Client: The target is MlaB, a component of an ABC-type transporter from Aureimonas: MTSPAAHLVLDGSYDLSGLVVLREDLMRAAGETVDGVLHLDMGGVGAADVGFVQLLLSLDVSLAASGRRLTATASEAVRALFERCGAPLPAVS

My starting antibody Fv is: VH: QVQLQQSGPELVKPGVSVKISCKASGYTFSGYKIYWVKQRPGQGLEWIGWIDPNSGDTKYNEKFKGKATLTADTSSSTASMQLSSLTSEDSAVYFCARRGQYDLEYWGQGTSVTVSS VL: DIVLTQSPASLAVSLGQRATISCRASESLLKGDVNFLNWYQQKPGQPPKLLIYRASFLASGIPARFSGSGSRTDFTLTINPVEADDVATYYCQQSKSQSWTFGSGTKLEIK

Predicted starting complex, target first:
Amino acid sequence: MTSPAAHLVLDGSYDLSGLVVLREDLMRAAGETVDGVLHLDMGGVGAADVGFVQLLLSLDVSLAASGRRLTATASEAVRALFERCGAPLPAVS
Amino acid sequence: QVQLQQSGPELVKPGVSVKISCKASGYTFSGYKIYWVKQRPGQGLEWIGWIDPNSGDTKYNEKFKGKATLTADTSSSTASMQLSSLTSEDSAVYFCARRGQYDLEYWGQGTSVTVSS
Amino acid sequence: DIVLTQSPASLAVSLGQRATISCRASESLLKGDVNFLNWYQQKPGQPPKLLIYRASFLASGIPARFSGSGSRTDFTLTINPVEADDVATYYCQQSKSQSWTFGSGTKLEIK
């Protein structure tokens, strides 16, 4: 039986002090994604900065290299952050 | 194991305040919001608000602004809710909760507050 | 606030039969391709337990006899077959808005 986890809630603040927790959660969820898609629910993300964007882009590249995909639900604040950084937001719903 | 251990039941008179605590263990407390939910006897659930222990930010349901005050102490891994100017309408079970991988998966055992004259 | 209307308020079902619980939202819970509707089970003296997230996905450790369906404003929780352990109150909950709301609850009993 495959793991049911192809979904991860991100609910914290992801400034410098929050990145360690973020990285741990992303790596755990990615390891549980046997194939297909990992979906991030980012509607609850409060504060975030460039480190947050860099981690998500790195994860997106890593999953794509193994034929997996990253998708996300994002707040307007997260969308604006990616736009300001000049970075593509993973396929958003 | 993620655990949320709430303080014990409270029997109080109208007009006073009470403080309910929620002690977290088994995870990095500052990394996740703590949500608070009210349940009156025989009635449904109401979201009160949340606190982000990392930033100190809070969000309140408008119905509970002025009634509930949320705080968090990262040194003791404890979130607290103070309910002020208690009336019989505040008699309820109060839960703290944390979102897990999917949504609100981790719940405290509940704290009963009874306001009687 | 998004109002969630559950029906019925109470339901009595024989062991082994199907139970169907409805939740209707005052506005669409769809954002992108995701329906932000959860289902919880609550037994007396216990906190709520997450059953279904995003309308149709089982939370970890939940038996396959629970299923969720629906989209936008109309959602259904189905328990099939009903077992004695399912005696509880069931709540839908929306997480689309920043002001979360719960349905009024549906009490399931065995007749």
């Amino acid at each position: 039986m495959t793991s049911p986890a192809a979904h991860l809630v991100l609910d914290g603040s992801y400034d410098l002090s929050g990145l360690v927790v973020l990285r741990e959660d992303l790596m755990r969820a990615a390891g549980e994604t046997v194939d297909g898609v990992l979906h991030l629910d980012m509607g609850g993300v409060g504060a975030a900065d460039v480190g947050f964007v860099q981690l998500l882009l790195s994860l997106d590249v890593s999953l794509a290299a193994s034929g997996r995909r990253l998708t996300a639900t994002a707040s307007e604040a997260v969308r604006a952050l990616f736009e300001r950084c000049g970075a593509p937001l993973p396929a958003v719903s | 194991q993620v655990q949320l251990q709430q303080s014990g039941p409270e029997l109080v008179k109208p007009g006073v305040s009470v403080k309910i605590s929620c002690k977290a263990s088994g995870y990095t407390f500052s990394g996740y919001k703590i949500y608070w939910v009210k349940q009156r006897p025989g009635q449904g659930l109401e979201w009160i608000g949340w606190i982000d222990p990392n930033s100190g930010d809070t969000k309140y349901n408008e119905k509970f602004k002025g009634k509930a005050t949320l705080t968090a102490d990262t040194s003791s891994s404890t979130a607290s809710m103070q309910l002020s100017s208690l009336t019989s309408e505040d008699s309820a079970v109060y839960f703290c909760a944390r979102r897990g991988q999917y949504d609100l998966e981790y719940w405290g055992q509940g704290t009963s507050v009874t306001v009687s004259s | 606030d998004i109002v969630l209307t559950q029906s019925p308020a109470s339901l009595a079902v024989s062991l082994g039969q199907r139970a169907t619980i409805s939740c209707r939202a005052s506005e669409s819970l769809l954002k992108g391709d995701v329906n932000f509707l959860n289902w919880y089970q609550q037994k007396p003296g216990q906190p709520p337990k997450l059953l279904i997230y995003r309308a149709s996905f089982l939370a970890s450790g939940i038996p396959a006899r629970f299923s969720g369906s629906g989209s936008r404003t109309d959602f259904t929780l189905t328990i099939n077959p009903v077992e004695a352990d399912d005696v509880a109150t069931y709540y839908c909950q929306q997480s689309k808005s920043q002001s979360w709301t719960f349905g009024s609850g549906t009490k399931l009993e065995i007749k």

Where does it sit?

Consultant: Along the target's H7–V9 strand and D11–S13 loop, reaching D41 and the helix carrying V21 and D25. Numbering is sequential along each chain; binder residues are marked VH or VL, and unmarked ones are the target's. Every structure and outcome here is a computed prediction, with nothing measured in a lab.

Client: What does VH Y102->F do in the first trial?

Consultant: It is a predicted loss. Either ring rests against H7 from CDR-H3, so the contacts don't explain why removing the hydroxyl matters. The start remains the reference, our best design so far.

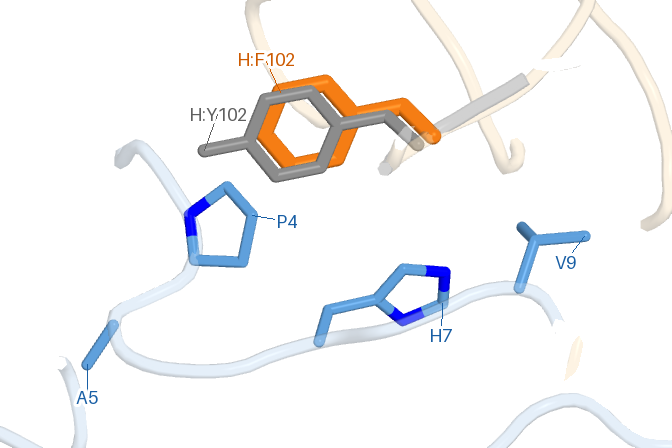
VH Y102->F near H7 and V9, with the old side chain gray, the new orange and target residues blue. Only one of the repeated predictions is pictured each time, with dashes for its possible hydrogen bonds; the text follows the consensus of the predictions, so the two can differ.

Client: And VH Y35->F/Y102->F with VL G32->D?

Consultant: A large predicted loss, with no reliable placement on the target. Phenylalanine cannot make the hydrogen bond from VH Y35, in CDR-H1, to D11. That may contribute, though the ring swap already loses alone.

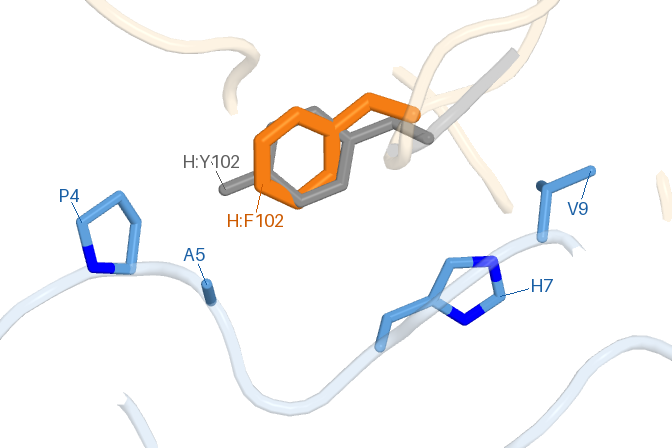
VH Y102->F near H7 and V9, with the variant overlaid on the earlier pose.

Client: What about VH Y32->R/P53->L/Q101->V/Y102->V?

Consultant: This is expected to be a much weaker binder, and its position is uncertain. In the reference, VH Y32 hydrogen-bonds to D25, and VH Q101 in CDR-H3 to the H7 backbone and E32. Valine lacks glutamine's polar amide, one possible cause.

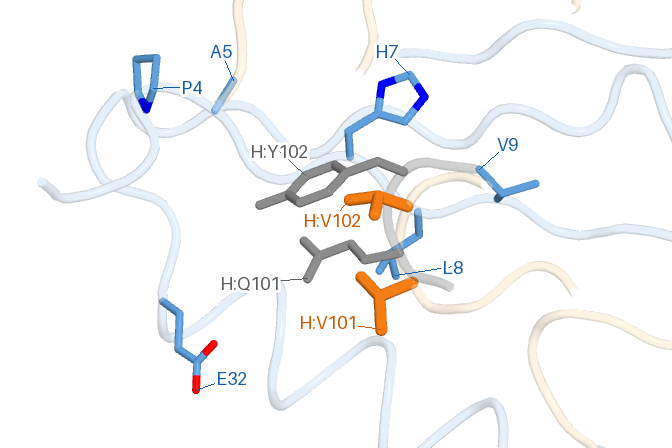
VH Q101->V/Y102->V near H7, L8, V9 and E32.

Client: Next, VH R99->W/Y102->T with VL F36->L/Q98->L?

Consultant: It is predicted to bind far more weakly, without a settled pose. VH R99 in CDR-H3 forms salt bridges with D11 and D41, and neutral, bulky tryptophan probably suits those acids poorly.

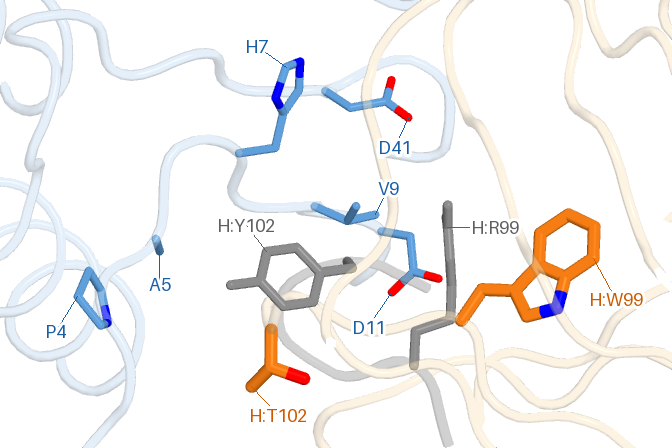
VH R99->W/Y102->T near H7, V9, D11 and D41.

Client: How does VH Y102->V with VL D33->E/V34->E/F36->Y fare?

Consultant: It is a predicted gain and becomes the reference. VH V102 lies against both H7 and V9. In CDR-L1, VL E34 and VL Y36 replace greasy side chains that only grazed the target, hydrogen-bonding to H7 and D41 respectively, while VL E33 gives up contact with S93. Polar partners plausibly suit this patch, but the swaps share the credit.

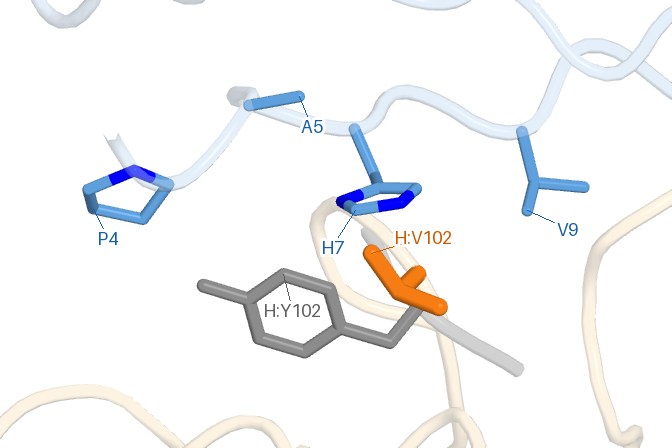
VH Y102->V beside H7 and V9.

Client: Then VH S55->G/R99->K with VL Y36->G?

Consultant: That is expected to be a weaker binder. VH K99 preserves the salt bridge to D11 but leaves V9, and VL G36 has no side chain to offer D41. Either could matter.

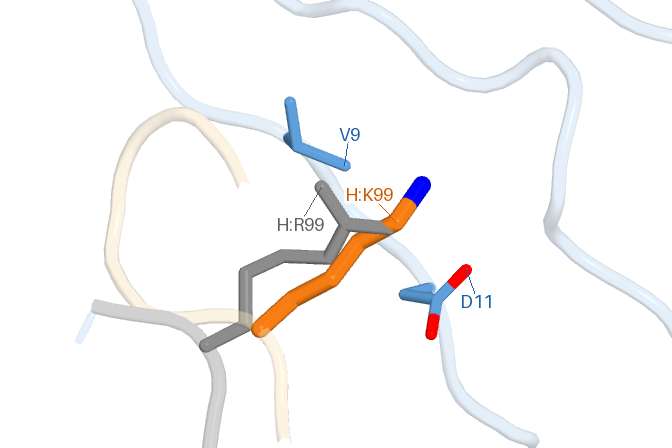
VH R99->K beside V9 and D11.

Client: What about VH F29->N alone?

Consultant: It is predicted to bind more tightly, so it carries forward. The phenylalanine had no stable target contact, and asparagine merely brushes S13, Y14, G18 and V21. The benefit seems indirect: CDR-H1 settles differently, with VH G31 pairing backbones with S13 and VH K33 lying against G12, although VH T28 leaves V21.

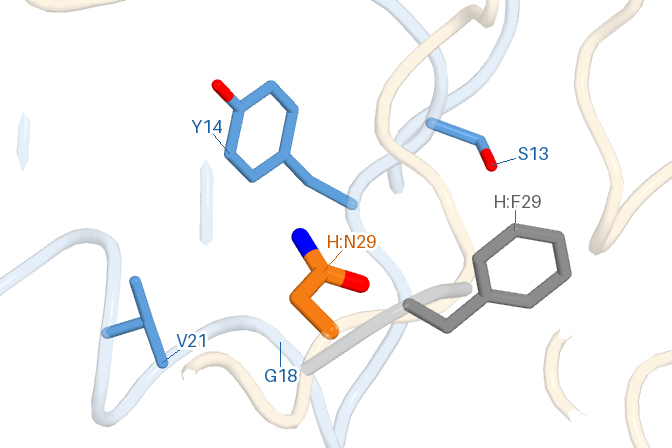
VH F29->N near S13, Y14, G18 and V21, with the old binder overlaid on the new pose.

Client: And VH Y32->W/D52->Y with VL L58->K?

Consultant: The predicted loss is large. VH W32 drops the hydrogen bond to D25. In CDR-H2, VH Y52 trades aspartate's hydrogen bonds with S13 for ones to the G44 and G46 backbone. The bigger rings may displace the binder, since VH G31 also loses S13.

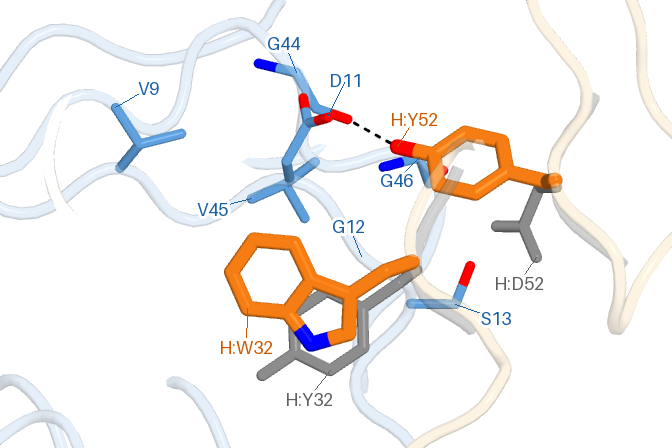
VH D52->Y/Y32->W near D11, G12, S13, G44 and G46.

Client: What happens with VL F57->T?

Consultant: This single swap is expected to give a much weaker binder. The CDR-L2 ring rests on H7, and threonine doesn't reach it. VH Q101 and VL E34 also lose their hydrogen bonds to H7, suggesting the ring steadies its neighbors.

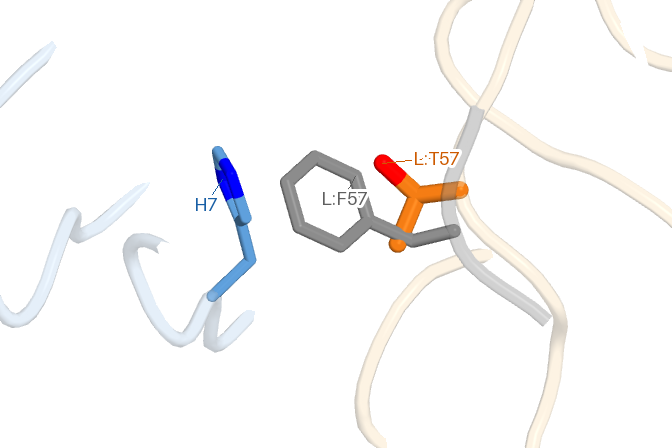
VL F57->T beside H7.

Client: How about VH N29->F/V102->H with VL Y36->F?

Consultant: A predicted loss. VH H102 leans on H7 and VL F36 on T73, but the contacts of VH G31 with S13 and VH K33 with G12 vanish. That fits undoing the earlier asparagine's effect.

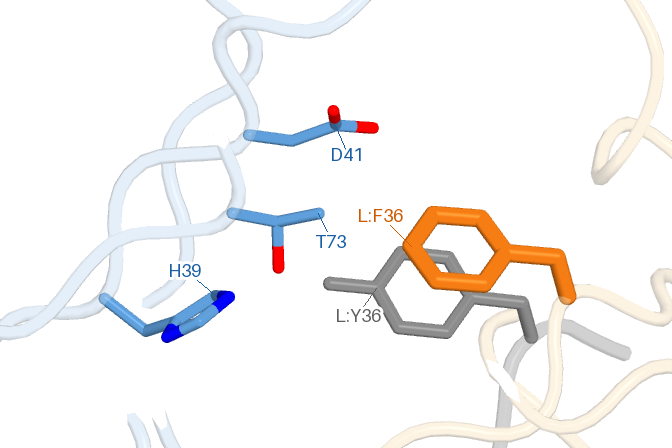
VL Y36->F near H39, D41 and T73.

Client: And VH G31->N/Y32->P with VL W100->I?

Consultant: This is expected to be a stronger binder, and is the new reference. Glycine offered only a backbone bond to S13, whereas VH N31 hydrogen-bonds to Y14 and the V9 and D11 backbone, and nestles against L10. VH P32 exchanges the D25 bond for packing against G12 and Y14, and VH S30 now meets Y14, V21 and L22. A closer CDR-H1 fit likely outweighs VH R99 losing D41. VL position 100 has no lasting contact either way, and its share is unknown.

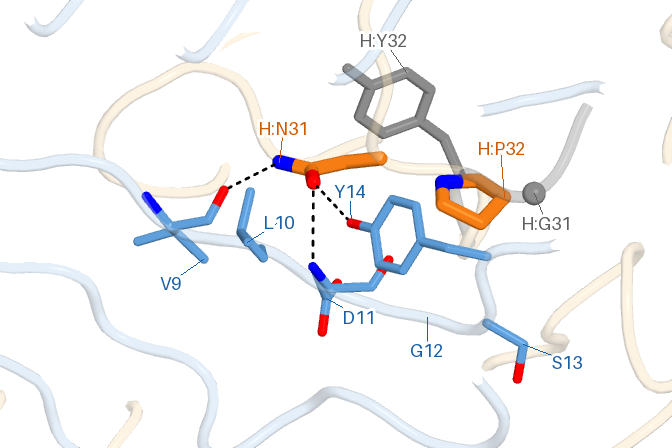
VH G31->N/Y32->P along V9 to Y14, with the old binder overlaid on the new pose.

Client: What of VH Q101->P/V102->T with VL K31->S/Q98->G?

Consultant: It is predicted to bind more weakly. VH P101 keeps the backbone bond to V9 but loses H7, L8 and E32, while VL S31 gives up lysine's salt bridge to D41. Both long polar side chains look useful.

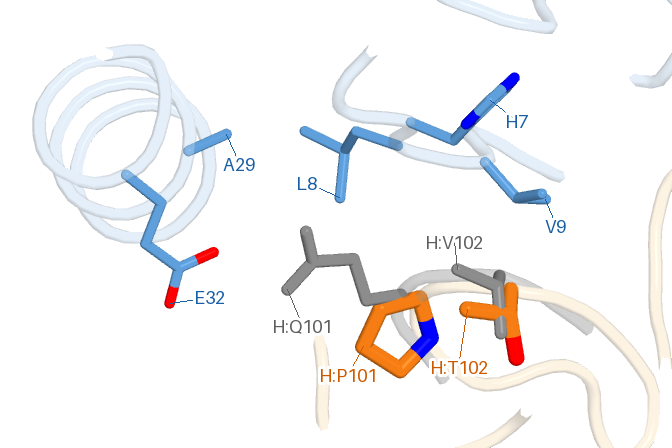
VH Q101->P/V102->T near H7, L8, V9 and E32.

Client: Next, VH K33->Y/V102->F with VL Y53->W?

Consultant: A large predicted loss, with no trustworthy pose. Tyrosine cannot replace the salt bridge from VH K33 to D11, and the other two swaps add bulk near H7. Their effects can't be separated.

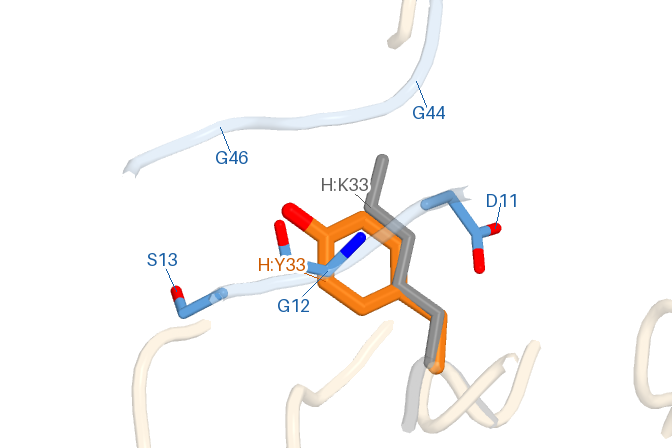
VH K33->Y near D11, G12, S13 and G44.

Client: And VH Y27->L/P32->Q/N54->S with VL Y36->R?

Consultant: Binding is predicted to be much weaker. VL R36 gains a salt bridge to D41, but VH L27 loses tyrosine's hydrogen bond to E24, and VH S54 loses asparagine's to the S13 backbone. VH Q32 only skims the target and VH S30 pulls away, so proline may help shape that loop.

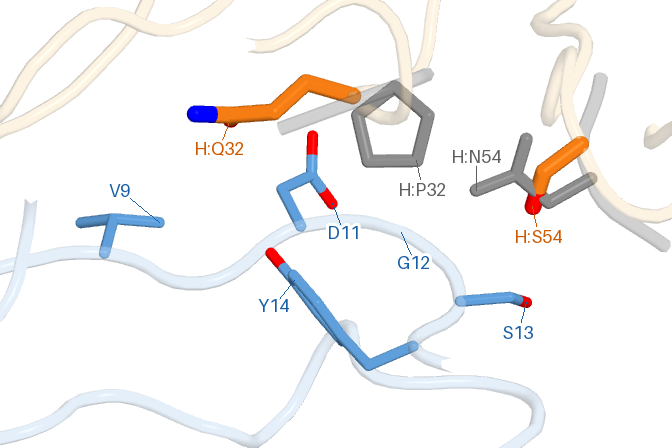
VH P32->Q/N54->S near D11, G12, S13 and Y14.

Client: How does VH P32->V/K33->R with VL Y36->D/F57->Y do?

Consultant: It is expected to be a weaker binder. VH R33 keeps the D11 salt bridge and VL Y57 stays on H7. Likelier causes are VH V32 losing Y14 and VL D36 putting negative charge beside D41.

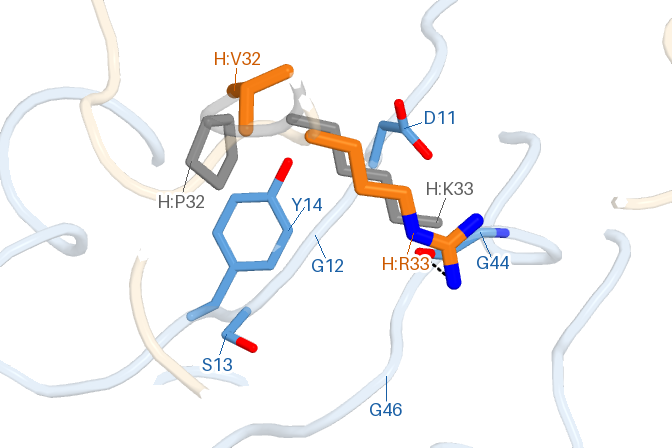
VH K33->R/P32->V near D11, G12, Y14 and G44.

Client: What about VH S55->I/V102->N with VL Y36->I/Y53->F?

Consultant: That brings a large predicted loss. VH I55 gains packing against S13, but VL I36 leaves D41, and VH N102 and framework residue VL F53 both leave H7. VH Q101 loses its H7 bond too, so the hold on that strand appears to loosen.

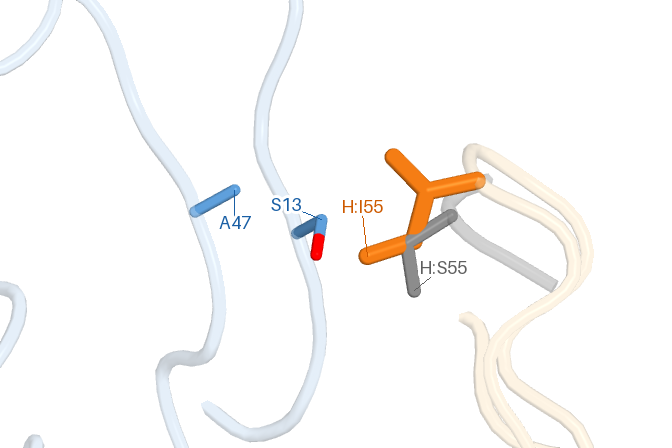
VH S55->I beside S13 and A47.

Client: And VH Y27->F/Y35->Q/S55->G with VL Y53->W?

Consultant: It is predicted to bind far more weakly. VL W53 still meets H7, but replacing the VH tyrosines removes hydrogen bonds to E24 and D11, and VH S30 loses Y14, V21 and L22. Those hydroxyls may help anchor CDR-H1.

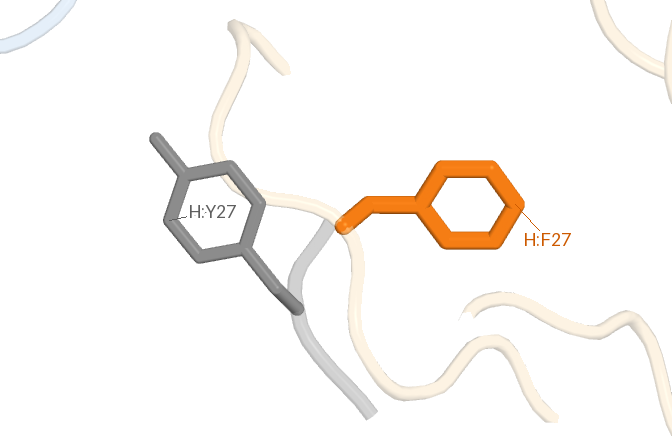
VH Y27->F, with the old binder overlaid on the new pose and no target residue close enough to draw.

Client: What does VH N31->L with VL Y53->F/F57->L give?

Consultant: A predicted loss. Leucine resembles asparagine in size but has no hydrogen-bonding side chain, and VH L31 loses hold of the target. VL F53 stays on H7 this time, while VL L57 scarcely reaches it, again suggesting an aromatic ring suits that spot.

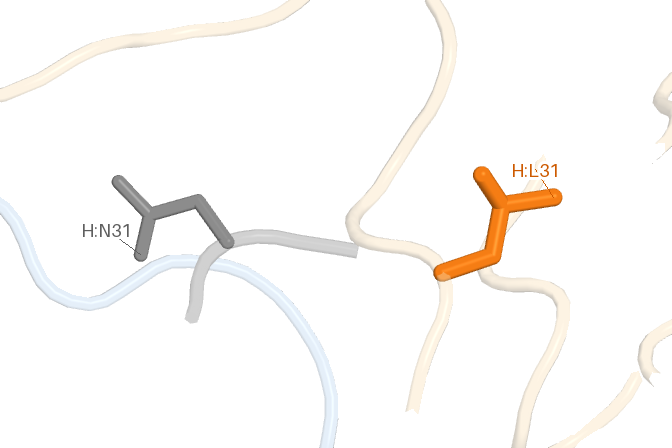
VH N31->L, with the old binder overlaid on the new pose and no target residue near enough to show.

Client: So which design is best overall?

Consultant: The one carrying VH F29->N/G31->N/Y32->P/Y102->V and VL D33->E/V34->E/F36->Y/W100->I. It is predicted to bind much more tightly than the start, with a confidently modelled interface: VH: QVQLQQSGPELVKPGVSVKISCKASGYTNSNPKIYWVKQRPGQGLEWIGWIDPNSGDTKYNEKFKGKATLTADTSSSTASMQLSSLTSEDSAVYFCARRGQVDLEYWGQGTSVTVSS VL: DIVLTQSPASLAVSLGQRATISCRASESLLKGEENYLNWYQQKPGQPPKLLIYRASFLASGIPARFSGSGSRTDFTLTINPVEADDVATYYCQQSKSQSITFGSGTKLEIK

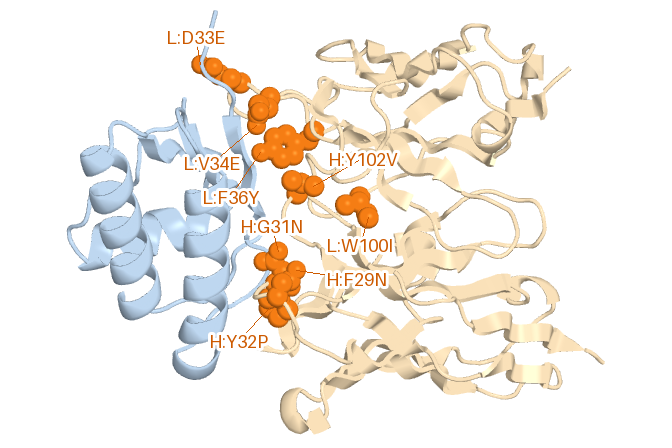
The final complex, with the target pale blue, the binder pale orange and side chains differing from the start as orange spheres.

Client: What does this target want from a binder?

Consultant: The predictions favor positive charge at VH 33 and 99 around D11, with tyrosine at VH 35. They favor CDR-H1 fitting closely along V9 to Y14 through VH S30, N31 and P32, supported by VH N29, with VH Y27 reaching E24. S13 suits small polar partners at VH 52 and 54, and the strand suits glutamine at VH 101. H7 wants aromatic company, particularly at VL 57, plus a hydrogen bond from VL E34, while D41 pairs with VL K31 and Y36.

They argue against shrinking the VL 57 ring, putting acid beside D41, and trading hydrogen-bonding or charged side chains for greasy bulk. Only VH F29->N, VH Y102->F and VL F57->T are tested alone, so the other preferences are inferred from grouped swaps.